# Designing a minibinder against a Paenibacillus UPF0102 protein

How does a binder grip a surface with so few long side chains to hold? The site on the Paenibacillus UPF0102 protein DFQ01_103282 combines an alanine-rich helix face with a neighboring loop and strand. A 65-residue minibinder has to reconcile that shallow, water-avoiding surface with the polar backbone and charged groups around it.

Target sequence: MIRPKRSRIETGRLGEEAAAAYLATAGYRILSRNWRCKAGEMDIAAEHNGTLVIVEVRTRTLGSSSAFGMAVESIDARKAYKVRLVAEAYIQSNKLYNMPVRCDAITVTLAQDGTAADITQLQGVF

Starting binder: MKTMKEVAKDMYEQGLIMEIAKEYYVENARPENAYLFLSVILIVLKKQGYKNADEIVEALKEALQ

Structure prediction before any mutation:
């Protein structure tokens, strides 16, 4: 059997699917995925215990070294500001006023066979 | 007293895995993503402190065959 080779687009989709499943099994209710507005885009919006949680997903593959570059780029203050701008637009567009809001990061590490080797959620980092 | 296989079978029969798949894989969810789901479930169970998480996941794999 020829081992399938995964593209970067497929890797990103698997990572977002893993993150959504992770949140759902942890008791979150997924409200939206891949929501876009003029200020940018958002990977996942979820509700948990009355809190609106906006999630940015980063995906890496074990054995690739690209995780270094992606992790560094995703942490700067400009990214945090943009994440919060998109969160505000989401709140206004969906009329989710008066909910506490939290902006999280999830890093998904995929094994070469497409399974999740690790999922790390950092709450309130944006 | 339920065995781990019986617990996993109950979770499967209660539709927990299919509800999660429906939520994230839409109508077009591909069956080949089952191993991704199981690996995520394993991670969640371990983080929630289930000492028998590997046994639960193995029982879920059996139930899906």
């Amino acid at each position: 059997m020829i081992r399938p080779k995964r593209s970067r687009i497929e890797t990103g989709r698997l990572g977002e699917e893993a993150a959504a499943a992770y949140l759902a099994t942890a008791g979150y209710r997924i409200l939206s995925r891949n929501w876009r507005c003029k200020a940018g885009e958002m990977d996942i919006a979820a509700e948990h215990n009355g809190t609106l949680v906006i999630v940015e997903v980063r995906t890496r593959t074990l054995g690739s070294s690209s995780a270094f570059g992606m992790a560094v780029e995703s942490i700067d203050a400009r990214k945090a500001y943009k994440v919060r701008l998109v969160a505000e637009a989401y709140i206004q567009s969906n009329k989710l006023y008066n909910m506490p809001v939290r902006c999280d990061a999830i890093t998904v590490t995929l094994a070469q066979d497409g399974t999740a080797a690790d999922i790390t959620q950092l709450q309130g980092v944006f | 007293m339920k065995t781990m296989k019986e617990v996993a079978k109950d979770m499967y029969e209660q539709g927990l895995i299919m509800e999660i798949a429906k939520e994230y894989y839409v109508e077009n969810a591909r069956p080949e993503n089952a191993y991704l789901f199981l690996s995520v479930i394993l991670i969640v169970l371990k983080k929630q402190g289930y000492k028998n998480a590997d046994e639960i996941v193995e029982a879920l794999k059996e139930a899906l065959q």

All structures and effects described here come from computer prediction, not measurement. Each round alters the best design so far, the incumbent, and is compared with it.

## 1. What happens when Ile43 to Ala is paired with Lys47 to Glu?

The pair is predicted to impair binding severely. Both positions lie on the binder's third helix. Ile43 rests against target Ala116, Asp118 and Ile119, while Lys47 leans on target Tyr22 and hydrogen-bonds to the backbone of Ile119. The variant has no reliable placement. Alanine removes nonpolar bulk and glutamate reverses a charge near target Asp118, so either could be responsible.

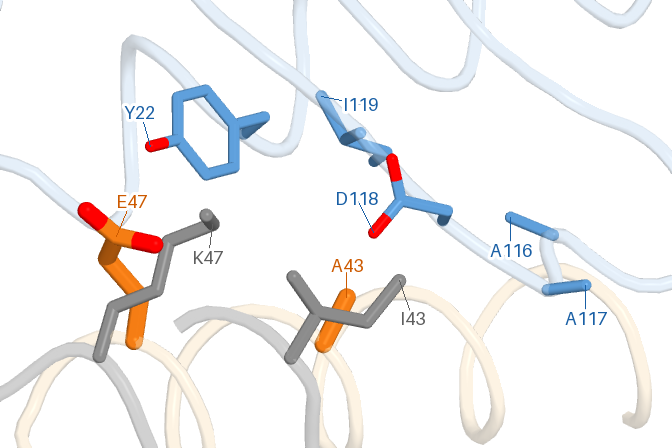
Ile43 to Ala and Lys47 to Glu near target Tyr22, Asp118 and Ile119, with old side chains gray, new ones orange and target residues blue. Throughout, dashed lines are the polar contacts of just the one model drawn; the text counts only contacts that most of the models share.

## 2. How does Tyr35 to Ser fare together with Ile41 to Val?

This variant scores far above the starting design and becomes the incumbent. Both swaps shrink side chains on the third helix. Position 35 only grazes target Thr115, and position 41 only grazes target Thr25, before and after. The contacts do not explain the gain, and neither swap can be credited alone.

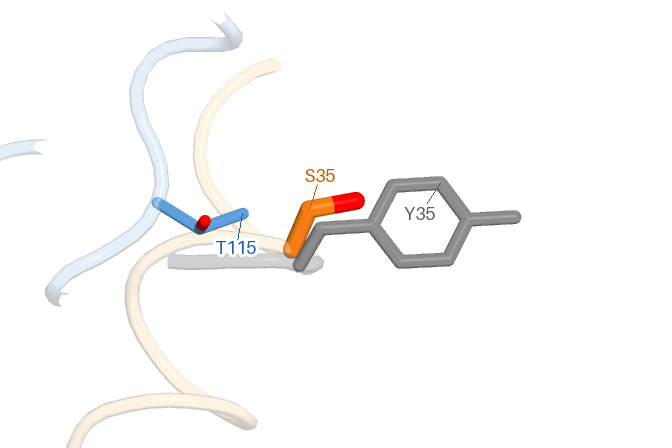
Tyr35 to Ser beside target Thr115.

## 3. What does Val40 to Phe do?

Predicted binding falls sharply, and the swap is dropped. Val40 sits midway along the third helix, among target Ala18, Ala21, Tyr22 and Ile119. With phenylalanine there, the model cannot dock the binder with confidence. The ring is probably too large for a spot where the two chains already lie close.

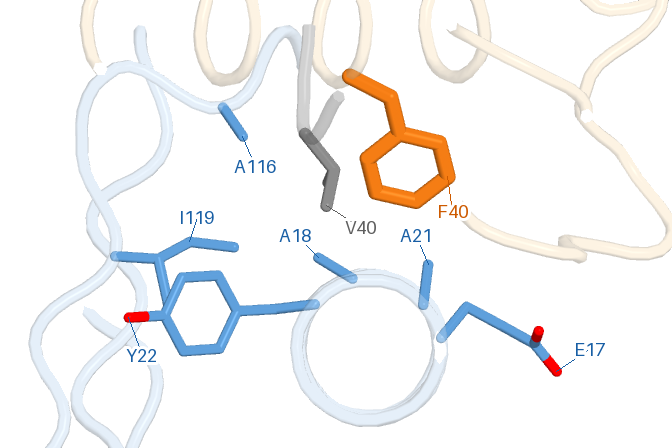
Val40 to Phe among target Ala18, Ala21, Tyr22 and Ile119.

## 4. What comes of Leu36 to Phe?

It scores below the incumbent, so leucine stays. From the third helix, Leu36 bridges Leu14 and Ala18 on the target's helix and Thr115 and Ala116 on its loop. Phenylalanine keeps the helix contacts and adds Glu17 but lets go of the loop. A branched side chain may span the two surfaces better than a flat ring.

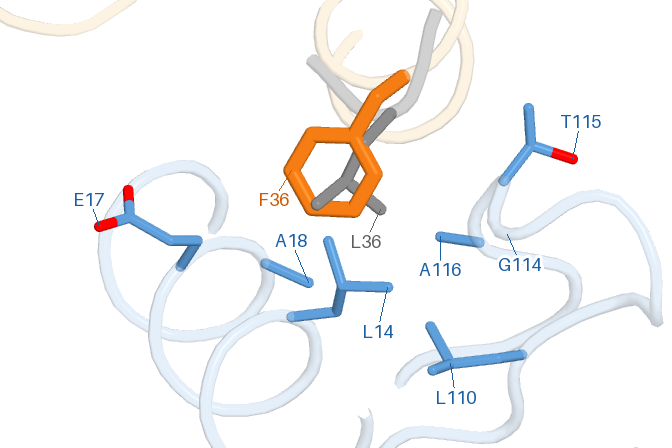
Leu36 to Phe near target Leu14, Glu17, Ala18, Thr115 and Ala116.

## 5. How does the design respond to Tyr24 to Gln?

The swap is predicted to impair binding and is not kept. Tyr24, on the binder's second helix, covers target Ala20, Ala21 and Ala24. Glutamine retains Ala24 and reaches target Ile30, and binder Ile20 picks up target Arg29. These additions apparently do not make up for losing a broad ring over the alanines.

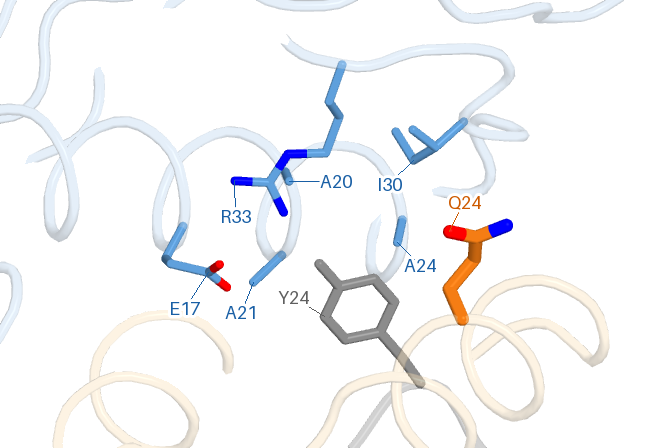
Tyr24 to Gln near target Ala20, Ala21, Ala24 and Ile30.

## 6. What is the effect of Ser39 to Met?

A steep drop in predicted binding rules it out. Ser39, on the third helix, nestles against target Thr115 and Ala116 and hydrogen-bonds to the backbone of Ala116. The methionine variant settles into no dependable position. Its longer side chain lacks the hydroxyl and likely crowds the loop.

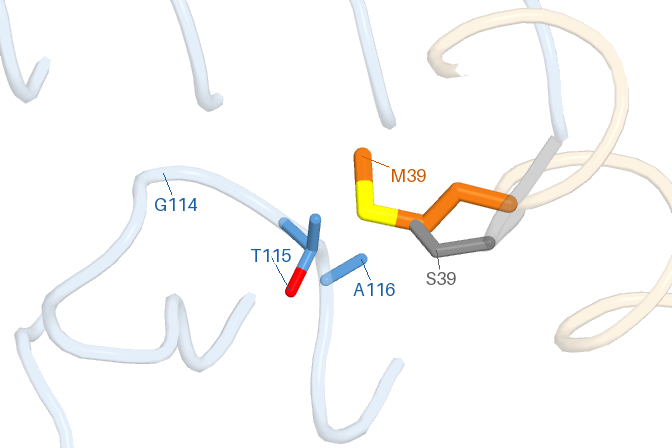
Ser39 to Met, laid onto the earlier design's pose, by target Gly114, Thr115 and Ala116.

## 7. What about Ser39 to Gly with Lys47 to Arg?

Together they score far below the incumbent, and both are discarded. Glycine makes no lasting contact with the target, giving up serine's hold on the loop. Arginine keeps the hydrogen bond to the target's Ile119 backbone and forms a salt bridge with Asp118, but leaves Tyr22. The new charge pair does not rescue the design, though the share of each swap is unknown.

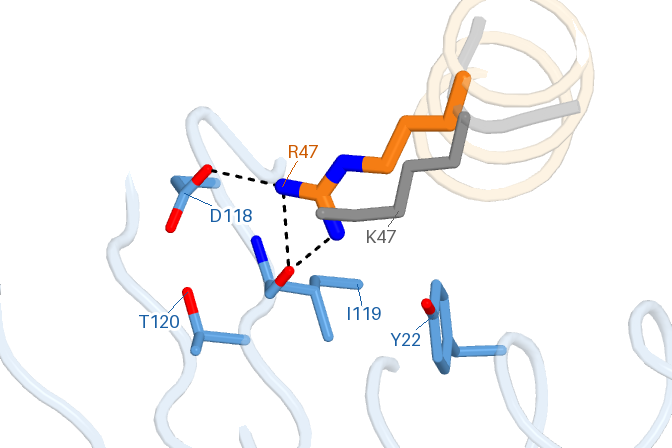
Lys47 to Arg near target Tyr22, Asp118 and Ile119.

## 8. What follows from Val44 to Ile?

Predicted binding is essentially unchanged, and the incumbent stands. At this third-helix position, both side chains lie against target Tyr22 and Thr25, although binder Lys47 loses touch with Tyr22 in the variant. The extra carbon seems to be tolerated without bringing any advantage.

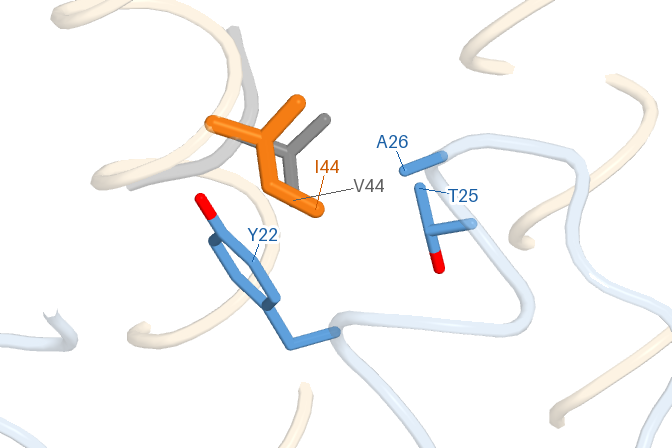
Val44 to Ile beside target Tyr22, Thr25 and Ala26.

## 9. Where does Ser39 to Thr lead?

It is predicted to impair binding heavily, so serine remains. Serine's bond to the target's Ala116 backbone belongs to a well-defined complex, whereas the threonine variant cannot be placed reliably. Threonine also has a hydroxyl, so that group alone is not enough. Its added methyl may crowd the loop or turn the hydroxyl away.

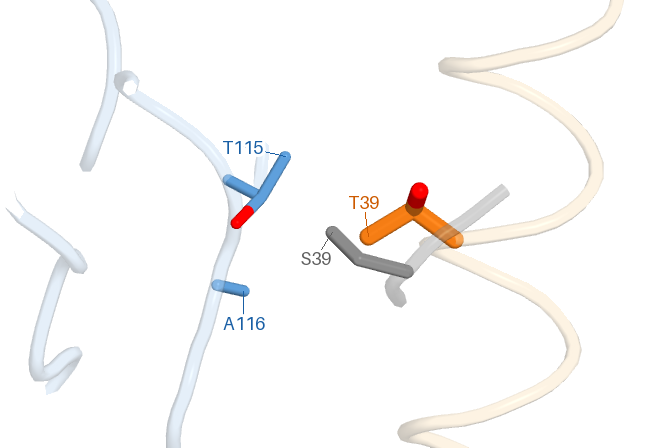
Ser39 to Thr, laid onto the earlier design's pose, by target Thr115 and Ala116.

## 10. What does Val40 to Ala change?

The swap is predicted to improve binding and is carried forward. Valine touches target Ala18, Ala21, Tyr22 and Ile119, while alanine keeps only Ala18 in this model. Nearby, binder Val41 comes to rest on target Thr25. A smaller side chain may let the helices settle together more comfortably, which would also fit the result with phenylalanine.

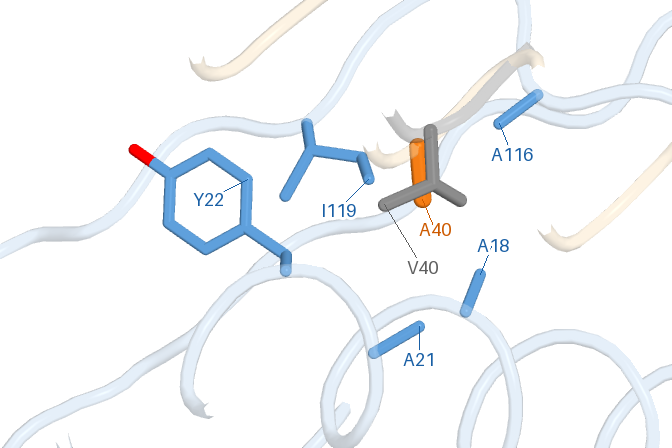
Val40 to Ala among target Ala18, Ala21, Tyr22 and Ile119.

## 11. How does Val44 to Gln turn out?

The variant scores below the new incumbent and is set aside. Glutamine keeps valine's contacts with target Tyr22, Thr25 and Ala26 and adds a hydrogen bond to the Tyr22 backbone, while binder Val41 loses Thr25. Burying a polar amide may cost more than that bond returns, since nonpolar isoleucine is tolerated here.

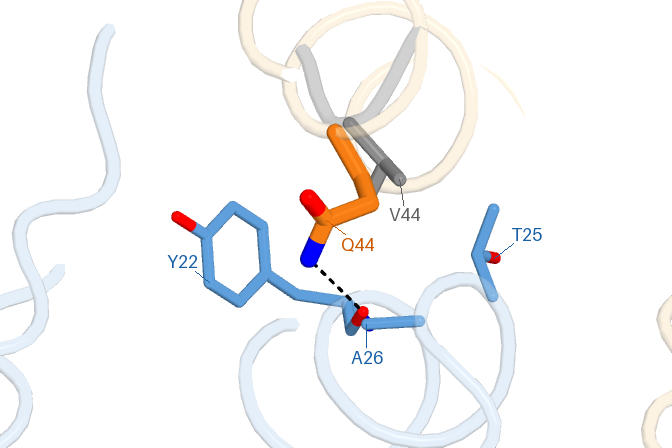
Val44 to Gln beside target Tyr22, Thr25 and Ala26.

## 12. What results from Tyr24 to Leu?

Leucine scores far below tyrosine, which stays in place. It holds on to target Ala24 and gains Thr25 but uncovers Ala20 and Ala21, as glutamine does. Being nonpolar is evidently not sufficient here, and the reach and flat face of the ring probably matter.

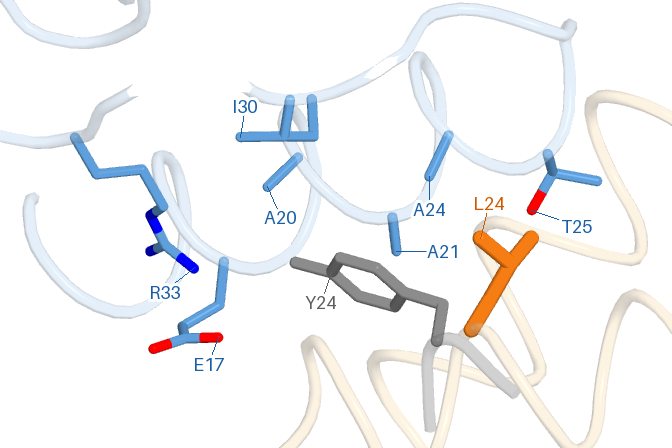
Tyr24 to Leu near target Ala20, Ala21, Ala24 and Thr25.

## 13. What happens with the binder's Ala21 to Gly?

Predicted binding improves, making this the incumbent. This second-helix residue merely brushes the target, at Thr25 before and Ala24 after, but the contacts around it shift. Binder Ile20 gains target Arg29, binder Tyr24 trades target Ala21 for Ile30, and binder Tyr25 takes up target Ala21. Meanwhile, binder Leu36 and Val41 release target Ala116 and Thr25, respectively. Glycine usually destabilizes a helix, but removing the methyl may allow a better seating here.

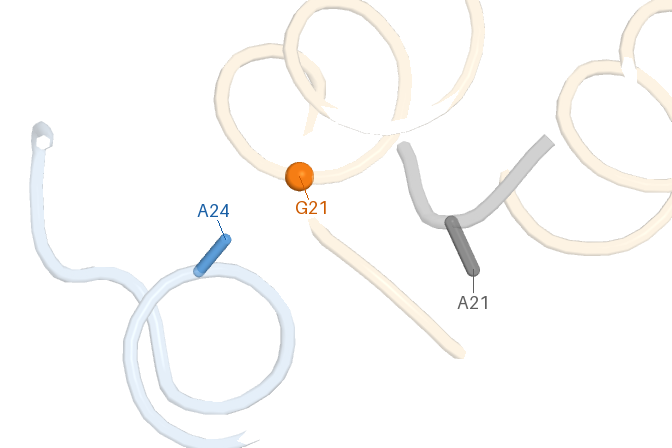
Binder Ala21 to Gly near target Ala24, with the old binder laid onto the new pose.

## 14. How does Gly21 to Trp compare?

It scores far below the incumbent, and glycine is retained. Glycine skims target Ala24, but tryptophan finds no steady partner. Binder Met18 gains target Gly27, yet binder Tyr25 and Ala40 both lose target Ala21, and Tyr25 loses its hydrogen bond to target Thr25. The bulk probably shifts the second helix out of its close fit.

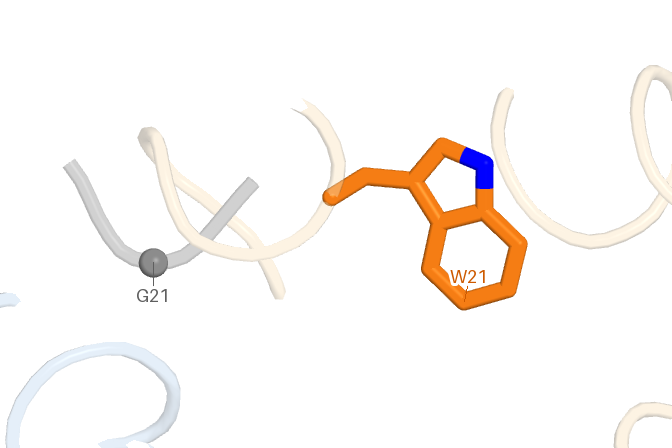
Gly21 to Trp, with the old binder laid onto the new pose and no target residue close enough to be drawn.

## 15. What is the outcome of Lys47 to Val?

The model predicts much weaker binding, so lysine stays. Lysine lays its carbon chain against target Tyr22 and hydrogen-bonds to the Ile119 backbone. Valine hardly reaches Tyr22 and has no side-chain donor, and a contact gained between binder Ser39 and target Thr115 does not compensate. Both length and a polar tip seem to count.

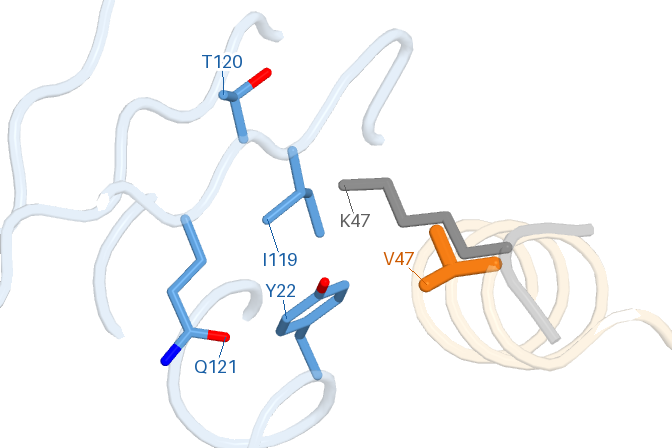
Lys47 to Val near target Tyr22, Ile119 and Gln121.

## 16. What do Phe37 to Asp and Ala40 to Pro do together?

They are predicted to impair binding drastically, and neither is adopted. In the incumbent's third helix, Phe37 covers target Ala21, and Ala40 meets target Ala21 and Tyr22. The variant yields no trustworthy complex. Aspartate brings a charge to a nonpolar patch and proline interrupts a helix's backbone hydrogen bonds, so either might cause the loss.

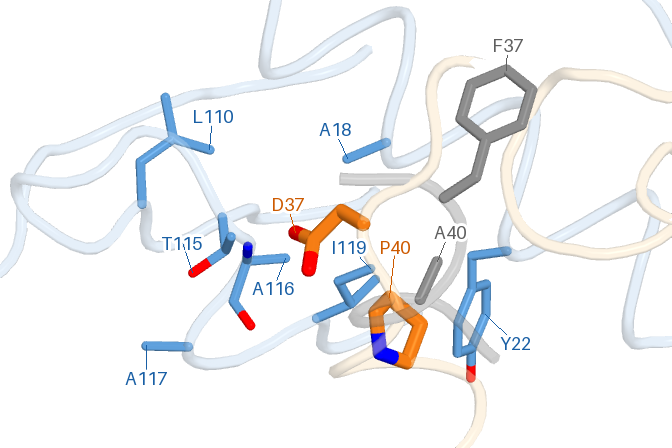
Phe37 to Asp and Ala40 to Pro, laid onto the earlier design's pose, near target Ala18, Tyr22 and Ile119.

## Which design comes out on top?

The round 13 design is the best overall, scoring far above the start with a confidently predicted interface. It carries Ala21 to Gly, Tyr35 to Ser, Val40 to Ala and Ile41 to Val, each of which makes a side chain smaller.

Final binder: MKTMKEVAKDMYEQGLIMEIGKEYYVENARPENASLFLSAVLIVLKKQGYKNADEIVEALKEALQ

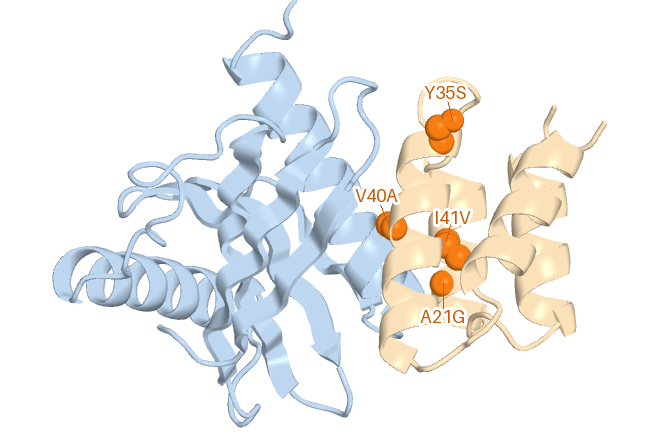
The final complex, with the target pale blue, the binder pale orange and side chains that differ from the start as orange spheres.

## What does this target want from a binder?

The predictions favor a close, mostly nonpolar cover over the target's helix. On the binder, that means leucine at 36, tyrosine's broad ring at 24, and valine or isoleucine at 44. Binder Ile20, Tyr25, Phe37 and Ile43 also carry the modelled interface, although none is tested alone.

Along the target's loop and strand, they favor hydrogen bonds to the backbone: a compact serine at binder position 39 for Ala116, and a long lysine at 47 for Ile119.

Small residues fare best at binder positions 21 and 40, with glycine and alanine preferred, and the smaller pair at 35 and 41 helps for unclear reasons. The predictions argue against large rings at 21 or 40, added bulk at 39, a short side chain at 47 and a polar amide at 44. An extra hydrogen bond or salt bridge is no guarantee of better predicted binding on this surface.